# Mutating a nanobody against an ASCH domain protein

The target is an ASCH domain-containing protein from the Microgenomates group of bacteria. The site on it combines several helices with neighboring loops, mixing charged side chains, hydrophobic ones and exposed backbone.

Target sequence: MSKWLLKFASYKQKDDIFNMVKSGEKTIETRPYDPRKKRNYSIVKPGDILIFYSLDSKKRIEKIATFIHIYNSVEEMVRTEPVDNIFPGIKTPENLLKVYEEVKKKWGKSYANKLEKYGIVAIGFR

Starting nanobody: QVQLQESGGGLVQAGGSLRLSCAASGSPSRIRGMGWYRQAPGKQREFVAISYFFLKIYAGSVKGRFTISRDNAKNTVYLQMNSLEPEDTAVYYCNVAYGKSEYWGQGTQVTVSA

Predicted structure:
């Protein structure tokens, strides 16, 4: 059983994503896949402890991983996963794709390059 | 139950501007996103724009001409529509994602004359 720290660095988001994890509305977190690292999100196992940490409020909550899915692209992921469980309030795969296009612009070239080159990991939790 | 109050529609000549408003009741902390869809006669309702956290997402056909903004203290979303074209003629619907639920306004007519 491993523990994984998942930080929400959303100074401009004011804990909105953290609160959706806390409420149970968000049950899937995504991270770029980086297979160059030995310890990367693809080795998360069901039963592992996910520690969600808010940089804004300094609060944390623990959840239990339920599945780990690896996708070659955001496009593949949004066709498969329930998009509302990733970003509650985003109702269609098309709109979630638009969200990731904006996120790639805002989070910088390293984030975008990993998504394009290696794909994305979806981590389910309860 | 969330109640939505829309305003700001009307008739405008091509090249003109309009500003739509939509105020939502309910808890601000439950609002996940606020945005706009539109439906022209004989067409399916189509996405226009959504304000979701710090992200603003636009349909390609309106990007650069329309600006979405939100006043979180008033639970109100605005759509500033500039450089309007006849093809923008439609009923515009406010859409609010509230928790896992979705609410729609009654619609406001925007008519852009040549």
């Amino acid at each position: 059983m491993s523990k994984w720290l998942l930080k929400f660095a959303s100074y401009k988001q004011k804990d909105d994503i953290f609160n959706m994890v806390k409420s149970g509305e968000k049950t899937i977190e995504t991270r770029p896949y980086d297979p160059r690292k030995k310890r990367n999100y693809s080795i998360v196992k069901p039963g592992d402890i996910l520690i969600f940490y808010s940089l804004d409020s300094k609060k944390r909550i623990e959840k239990i991983a339920t599945f780990i899915h690896i996708y070659n692209s955001v496009e593949e992921m949004v066709r498969t996963e329930p998009v509302d469980n990733i970003f509650p309030g985003i109702k269609t795969p098309e709109n979630l794709l638009k969200v990731y296009e904006e996120v790639k612009k805002k989070w910088g070239k390293s984030y975008a390059n990993k998504l394009e080159k290696y794909g994305i990991v979806a981590i389910g939790f309860r | 139950q969330v109640q939505l109050q829309e305003s700001g529609g009307g008739l405008v000549q091509a090249g003109g501007s309009l500003r739509l408003s939509c105020a939502a009741s309910g808890s601000p902390s439950r609002i996940r996103g606020m945005g706009w869809y539109r439906q022209a006669p004989g067409k399916q309702r189509e996405f226009v724009a959504i304000s979701y956290f710090f992200l603003k997402i636009y349909a390609g056909s309106v990007k650069g001409r329309f600006t979405i903004s939100r006043d979180n203290a008033k639970n109100t979303v605005y759509l500033q529509m500039n450089s309007l074209e006849p093809e923008d003629t439609a009923v515009y619907y406010c859409n609010v994602a509230y928790g896992k639920s979705e609410y729609w306004g009654q619609g406001t007519q925007v008519t852009v004359s040549a």

All structures and binding effects here are predicted by a model, so experiments might tell a different story. Residues are numbered sequentially along each chain, not by an antibody scheme. Each candidate mutates the baseline, meaning the best binder so far, and is compared with it.

## Candidate 1: F53W and Y58F

Both mutations fall in the binder's CDR2 loop. Phe53 rests on the target's Asp16 and Met20, while Tyr58 grazes its Lys98. The pair is predicted to boost binding and becomes the baseline.

Trp53 touches target Tyr11, Asp16, Ile17, Phe87 and Trp107, and its backbone hydrogen-bonds to Gln13. Phe58 stays peripheral, so the wider reach at 53 is the likelier cause, though neither mutation is tested alone.

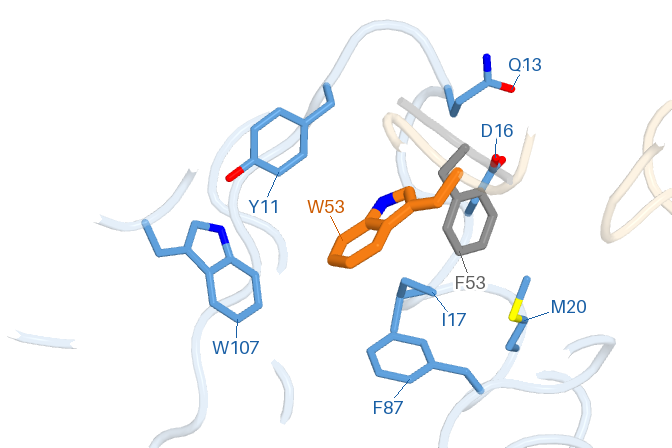
F53W near target Tyr11, Ile17 and Phe87, with the old side chain gray, the new one orange and target residues blue. Each close-up shows one of several predicted models, with close polar atoms joined by dashes; only those that persist from model to model count as bonds in the text.

## Candidate 2: I50E and Y52F

In CDR2, Ile50 skims target Gly89 and Ile90. Tyr52 lies against target Met20 and the Phe87–Ile90 loop, hydrogen-bonding to the Pro88 backbone. This candidate is computed to be strongly unfavorable.

The binder shifts, and Phe52, lacking a hydroxyl, loses the hydrogen bond. Glu50 forms a salt bridge with target Lys91, which apparently cannot make up for that loss or for placing a charge beside a hydrophobic patch.

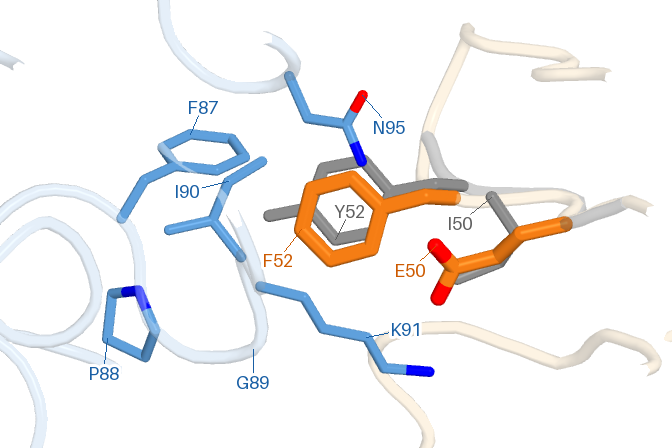
Y52F and I50E beside target Phe87 through Lys91, with the old binder laid onto the new pose.

## Candidate 3: I57M and E102F

Ile57 in CDR2 sits on the target helix carrying Lys98, Val99 and Glu102. The binder's own Glu102, in CDR3, brushes target Lys91. Together the mutations are predicted to diminish binding sharply.

Met57 keeps the same partners and Phe102 meets target Gly89 and Lys91, but binder Tyr52 loses Gly89. Removing a negative charge near lysine, or disturbing the packing on that loop, may be responsible.

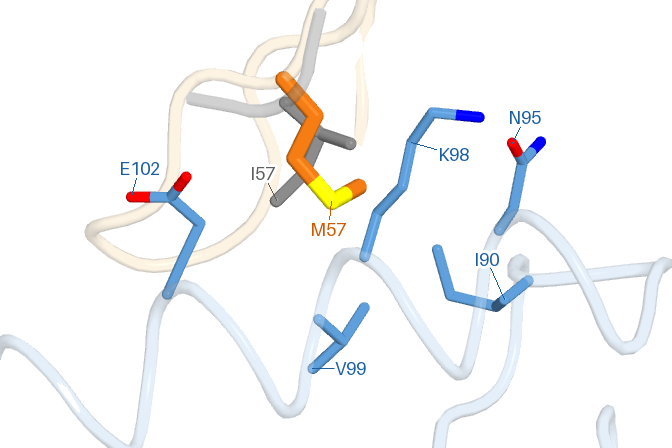
I57M against target Lys98, Val99 and Glu102.

## Candidate 4: R32F and Y52G

Arg32 in CDR1 touches target Met20 and forms a salt bridge with Glu25, while Tyr52 covers the target's Pro88 loop. The computed effect is highly unfavorable.

The binder cannot be placed reliably, leaving no new contacts to read. Phenylalanine cannot form the salt bridge and glycine has no side chain, so neighboring anchors probably vanish together.

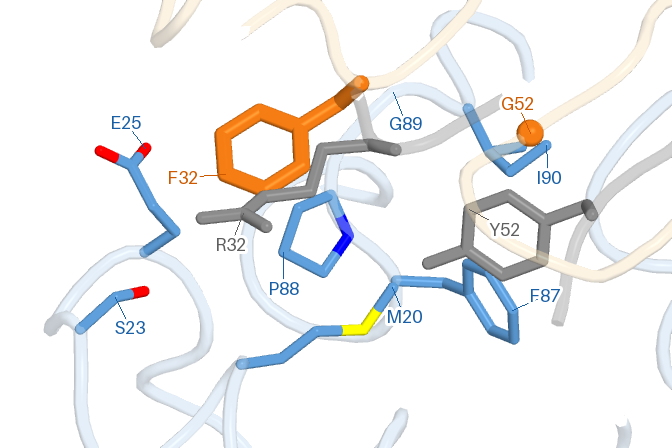
R32F and Y52G with target Met20, Glu25 and Pro88.

## Candidate 5: R32K and Y52W

Arg32, the partner of target Glu25, stays positive here, and Tyr52, on the Pro88 loop, stays aromatic. The combination is predicted to diminish binding.

Lys32 preserves the salt bridge, and Trp52 still hydrogen-bonds to Pro88. However, binder Trp53 and Phe54 both lose target Trp107, suggesting that similar chemistry in a different shape can unsettle the neighbors.

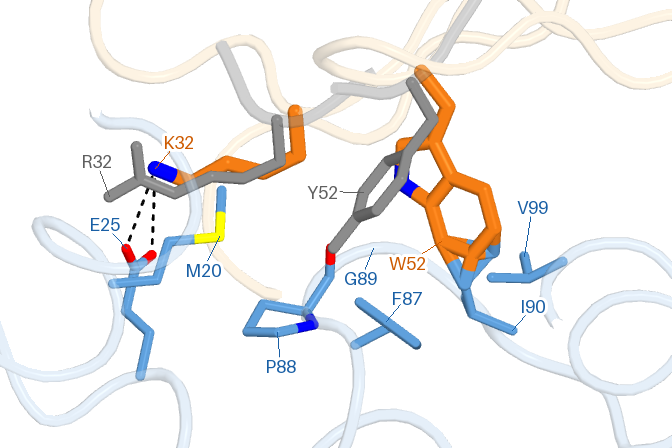
Y52W and R32K facing target Met20, Glu25 and Pro88.

## Candidate 6: I50L and W53M

Ile50 has only glancing contact with target Gly89 and Ile90, whereas Trp53 spreads across Tyr11, Asp16, Ile17, Phe87 and Trp107. These mutations are computed to be favorable, and both carry forward.

Met53 keeps the backbone hydrogen bond to target Gln13 and nestles among Asp16, Ile17, Met20 and Phe87. Its flexible chain may fit there better than a rigid ring. Leu50 only grazes Ile90, but could also contribute.

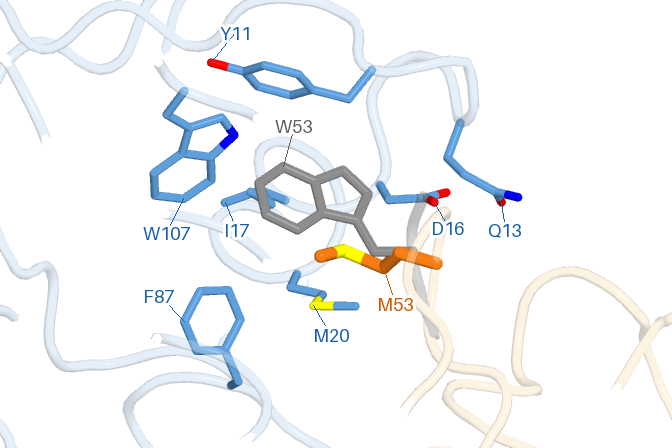
W53M among target Gln13, Asp16, Ile17, Met20 and Phe87.

## Candidate 7: L50I and L55I

Leu50 lies at the edge of target Ile90, and Leu55, also in CDR2, presses on target Val99 and Val103. Predicted binding is essentially unchanged, so the baseline stays.

Ile50 remains marginal, and Ile55 leans on target Glu102 instead. Both positions seem to tolerate either branching pattern, which hints that Met53 drove the previous gain.

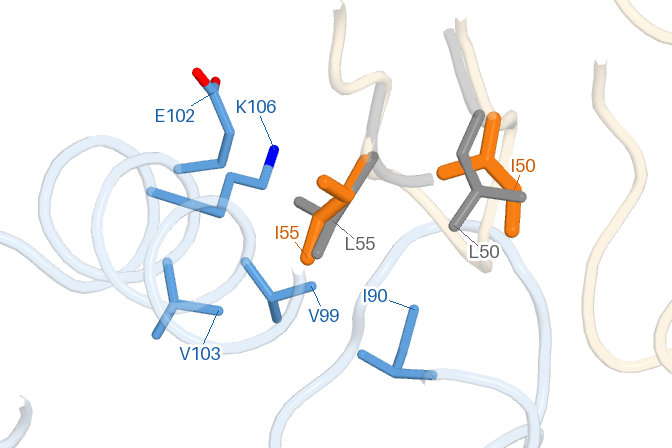
L55I and L50I near target Ile90, Val99, Glu102 and Val103.

## Candidate 8: F54Y and A59D

In CDR2, Phe54 contacts target Tyr11, Gln13 and Lys106, while Ala59 has no lasting partner. The pair is computed to be neutral and is not kept.

Tyr54 gains a hydrogen bond to target Trp107, but binder Met53 loses its bond to Gln13, possibly an even trade. Asp59 hardly reaches target Lys98.

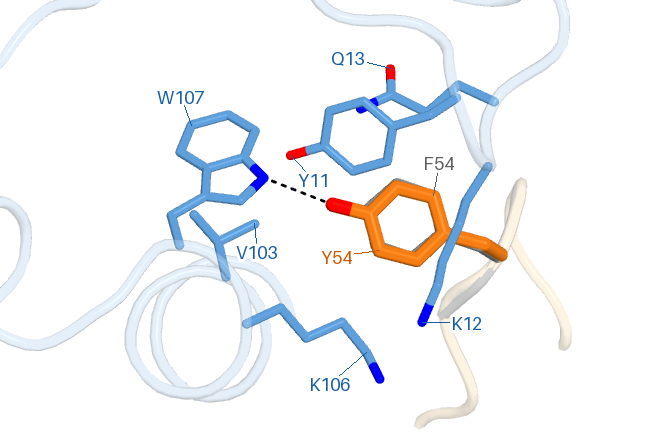
F54Y beside target Gln13, Lys106 and Trp107.

## Candidate 9: Y52S and E102L

Tyr52 spans the target's Phe87–Ile90 loop, and binder Glu102 rests against target Lys91. Mutating them is predicted to diminish binding greatly.

Ser52 scarcely meets the loop and makes no hydrogen bond to Pro88, so a hydroxyl seems of little use without the ring that positions it. Leu102 still touches Lys91 but offers no complementary charge.

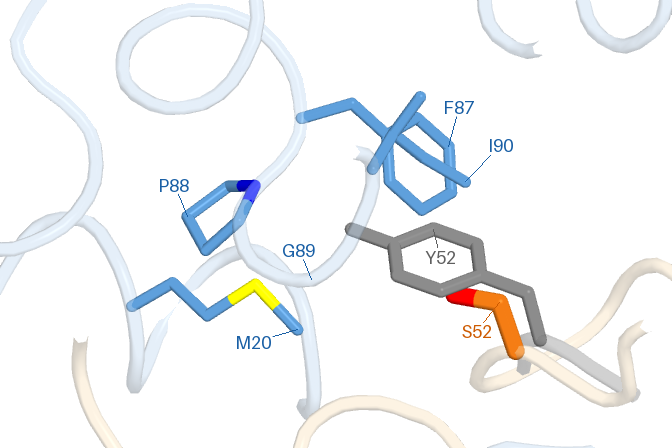
Y52S next to target Phe87, Pro88, Gly89 and Ile90.

## Candidate 10: G33S and I57L

Gly33 in CDR1 makes no consistent contact, and Ile57 lies on target Asn95, Lys98 and Val99. This pair is predicted to boost binding, and the baseline takes on both mutations.

Ser33 hydrogen-bonds to the backbone of target Gly89, which binder Arg32 now touches too. Leu57 retains Lys98 and Val99. A small polar group meeting exposed backbone is a plausible explanation, although the leucine's share cannot be separated.

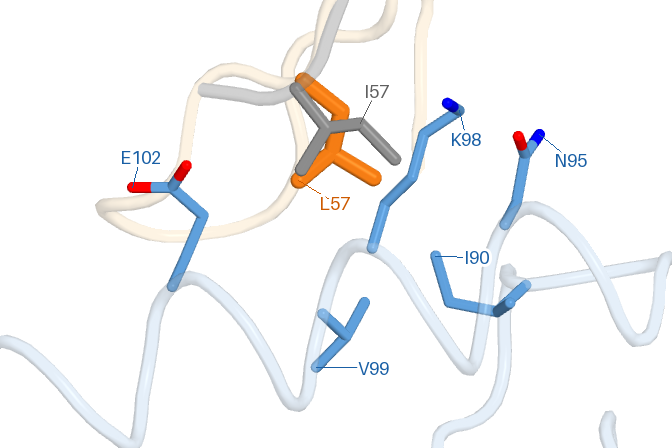
I57L against target Asn95, Lys98 and Val99.

## Candidate 11: R32Q and L50P

Arg32 pairs with target Glu25 and lies along Pro88 and Gly89. Leu50 lightly touches target Ile90 and Asn95. The result is computed to be severely unfavorable.

No dependable bound structure emerges. Glutamine removes the charge facing Glu25, and proline may distort the strand leading into CDR2, so either could be at fault.

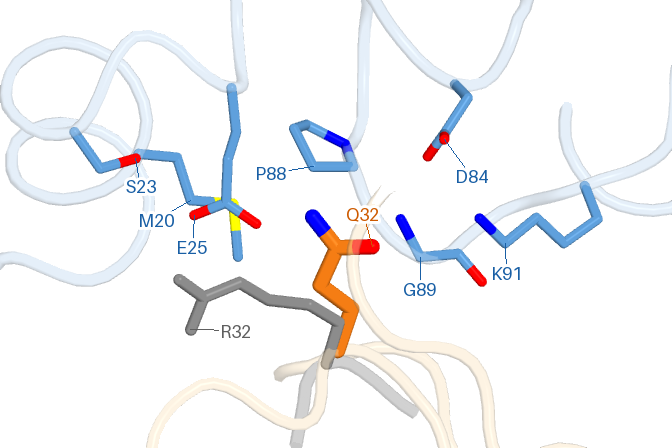
R32Q near target Glu25, Pro88 and Gly89, with the variant laid onto the earlier design's pose.

## Candidate 12: F54W and G99K

Phe54 sits against target Gln13 and Lys106, while Gly99 in CDR3 skirts target Glu25 and Lys91. Predicted binding holds level, and the baseline is retained.

Trp54 reaches target Tyr11, Lys12, Ile17 and Lys106, but Lys99 forms no salt bridge with Glu25. Binder Arg32 slips off Pro88 and Gly89, and framework Tyr37 loses its hydrogen bond to target Asn95, perhaps offsetting the larger ring.

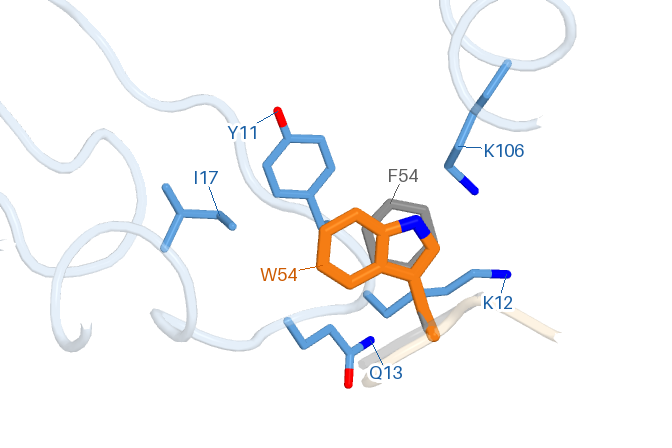
F54W among target Tyr11, Lys12, Ile17 and Lys106.

## Candidate 13: F54R and K56R

Phe54 again starts on target Gln13 and Lys106, and nearby Lys56 just reaches target Glu102. The arginines are computed to make little difference and are not adopted.

Arg54 hydrogen-bonds to the backbone of target Lys12 but approaches the like-charged Lys14, effects that may cancel. Arg56 finds no stable partner.

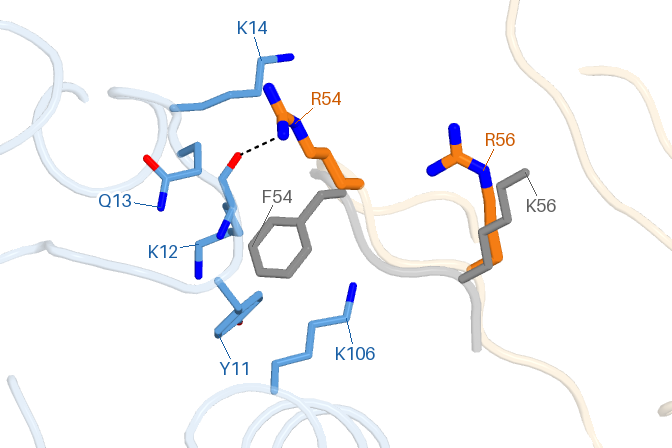
F54R and K56R with target Lys12, Gln13, Lys14 and Lys106.

## Candidate 14: Y52L and F58V

Tyr52 holds the target's Pro88 loop through both ring and hydroxyl, while Phe58 brushes target Lys98. These mutations are predicted to diminish binding.

Leu52 keeps the hydrophobic Phe87 and Ile90 but gives up Pro88, Gly89 and the hydrogen bond. That probably matters more than Val58 falling out of contact.

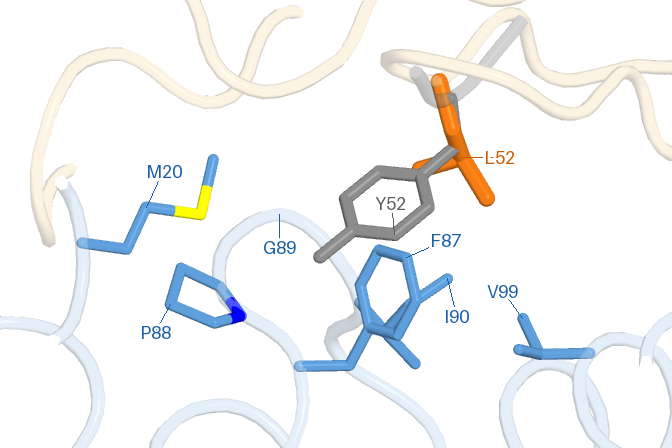
Y52L beside target Phe87, Pro88 and Ile90.

## Candidate 15: S33H and Y52E

Ser33 and Tyr52 hydrogen-bond to the target backbone at Gly89 and Pro88, respectively. Replacing both is computed to be very unfavorable.

The binder's position becomes too uncertain to assign contacts. Histidine may crowd the space that serine fits, and glutamate would bring a charge against target Phe87 and Ile90.

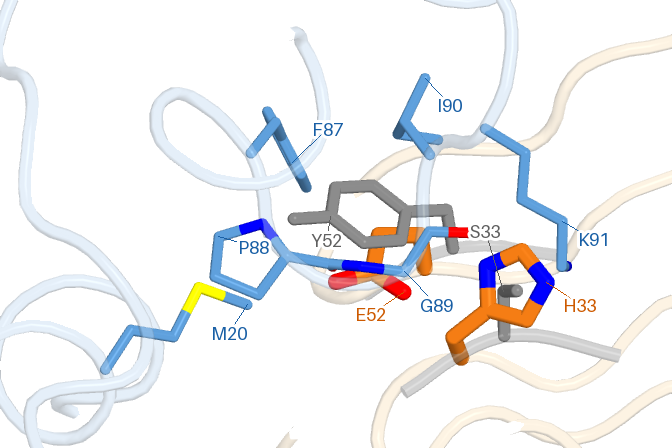
Y52E and S33H with target Phe87, Pro88, Gly89 and Ile90.

## Candidate 16: Y52P and K100I

Tyr52 lines the target's Pro88 loop. Lys100 in CDR3 forms a salt bridge with target Asp84 and hydrogen bonds with Glu25, Asp84, Asn85 and Lys91. The change is predicted to diminish binding.

Pro52 touches only Phe87 and Ile90, and Ile100 merely skims Glu25 and Lys91. Neither side chain can hydrogen-bond, so the lost polar contacts are the likely cost.

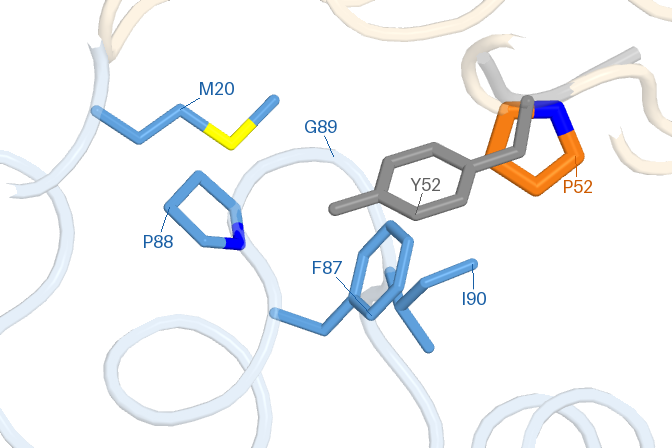
Y52P facing target Phe87 through Ile90.

## Candidate 17: R32N and M53F

Arg32 bridges to target Glu25, and Met53 sits among target Asp16, Ile17, Met20 and Phe87. This combination is computed to be unfavorable.

Asn32 trades the salt bridge for a hydrogen bond to the target's Pro88 backbone. Phe53 touches just Asp16 and Met20, as it did at the start, and lacks the bond to Gln13. Either loss could explain the decline.

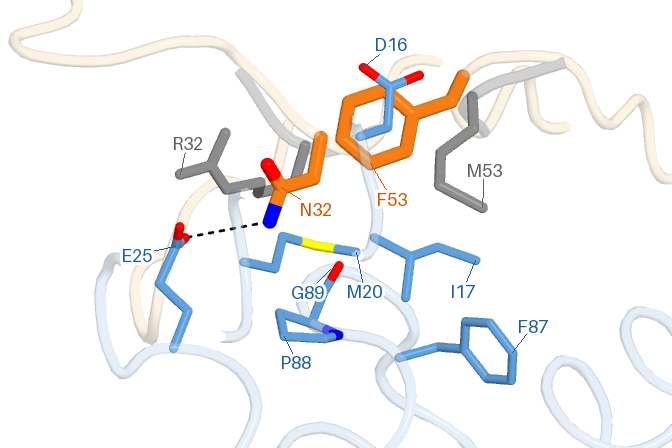
R32N and M53F near target Asp16, Met20, Glu25 and Pro88.

## Candidate 18: F58Y and S101D

Phe58 grazes target Lys98, and Ser101 in CDR3 does the same to target Lys91. Predicted binding stays about the same, as does the baseline's standing.

Tyr58 and Asp101 remain on the fringe, and the aspartate forms no salt bridge. The apparent indifference to restoring tyrosine suggests that candidate 1 owed its gain to position 53.

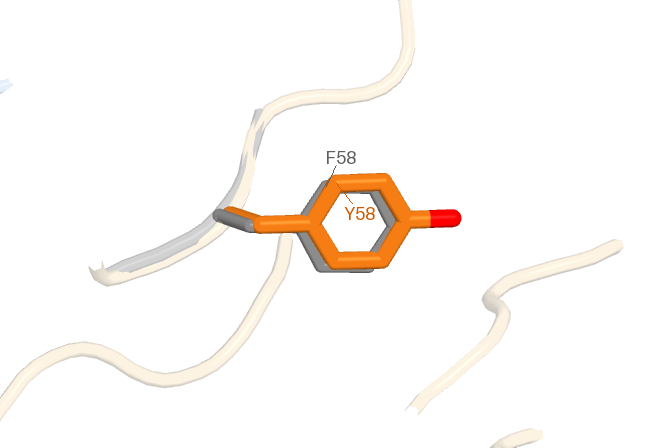
F58Y, with no target residue close enough to be drawn.

## The resulting design

Candidate 10 is the best overall. It carries G33S, I50L, F53M, I57L and Y58F, which together are predicted to boost binding greatly over the starting nanobody, and its interface is modelled with confidence.

Final sequence: QVQLQESGGGLVQAGGSLRLSCAASGSPSRIRSMGWYRQAPGKQREFVALSYMFLKLFAGSVKGRFTISRDNAKNTVYLQMNSLEPEDTAVYYCNVAYGKSEYWGQGTQVTVSA

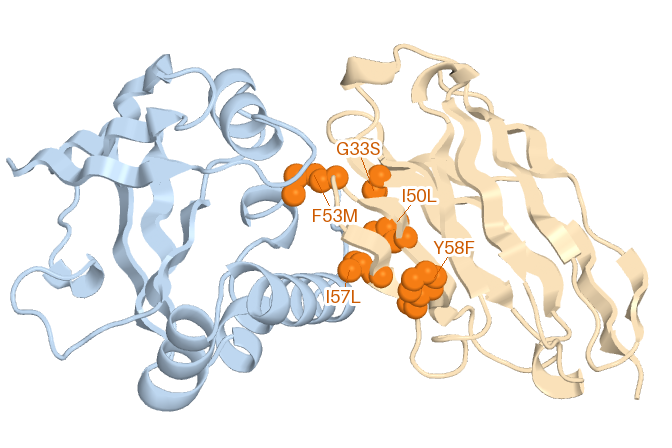
The whole final complex, with the target pale blue, the binder pale orange and side chains that differ from the start as orange spheres.

## What this target wants from a binder

The predictions favor a close grip on the target's Phe87–Ile90 loop. Binder Tyr52 supplies a ring for its hydrophobic surface and a hydroxyl for the Pro88 backbone, while a small, polar Ser33 bonds to Gly89. At binder position 53, they favor a flexible hydrophobic side chain that reaches target Ile17, Met20 and Phe87, as methionine does.

Around that center, the favored designs match charges: binder Arg32 with target Glu25, binder Lys100 with target Asp84, and binder Glu102 near target Lys91. The binder's Leu55 and Leu57 cover the target helix around Val99, supported by framework Tyr37 and Phe47 at Asn95. Binder position 54 accepts several large side chains, and the mutations tried at 56, 59, 99 and 101 make little predicted difference.

Above all, the predictions argue against replacing Tyr52 or Arg32, since every candidate that does so fares worse, even with similar chemistry. They also disfavor glutamate or proline at binder position 50 and hydrophobic replacements at 100 or 102. Because the mutations come in pairs, these last warnings are less certain than the recurring pattern at 32 and 52.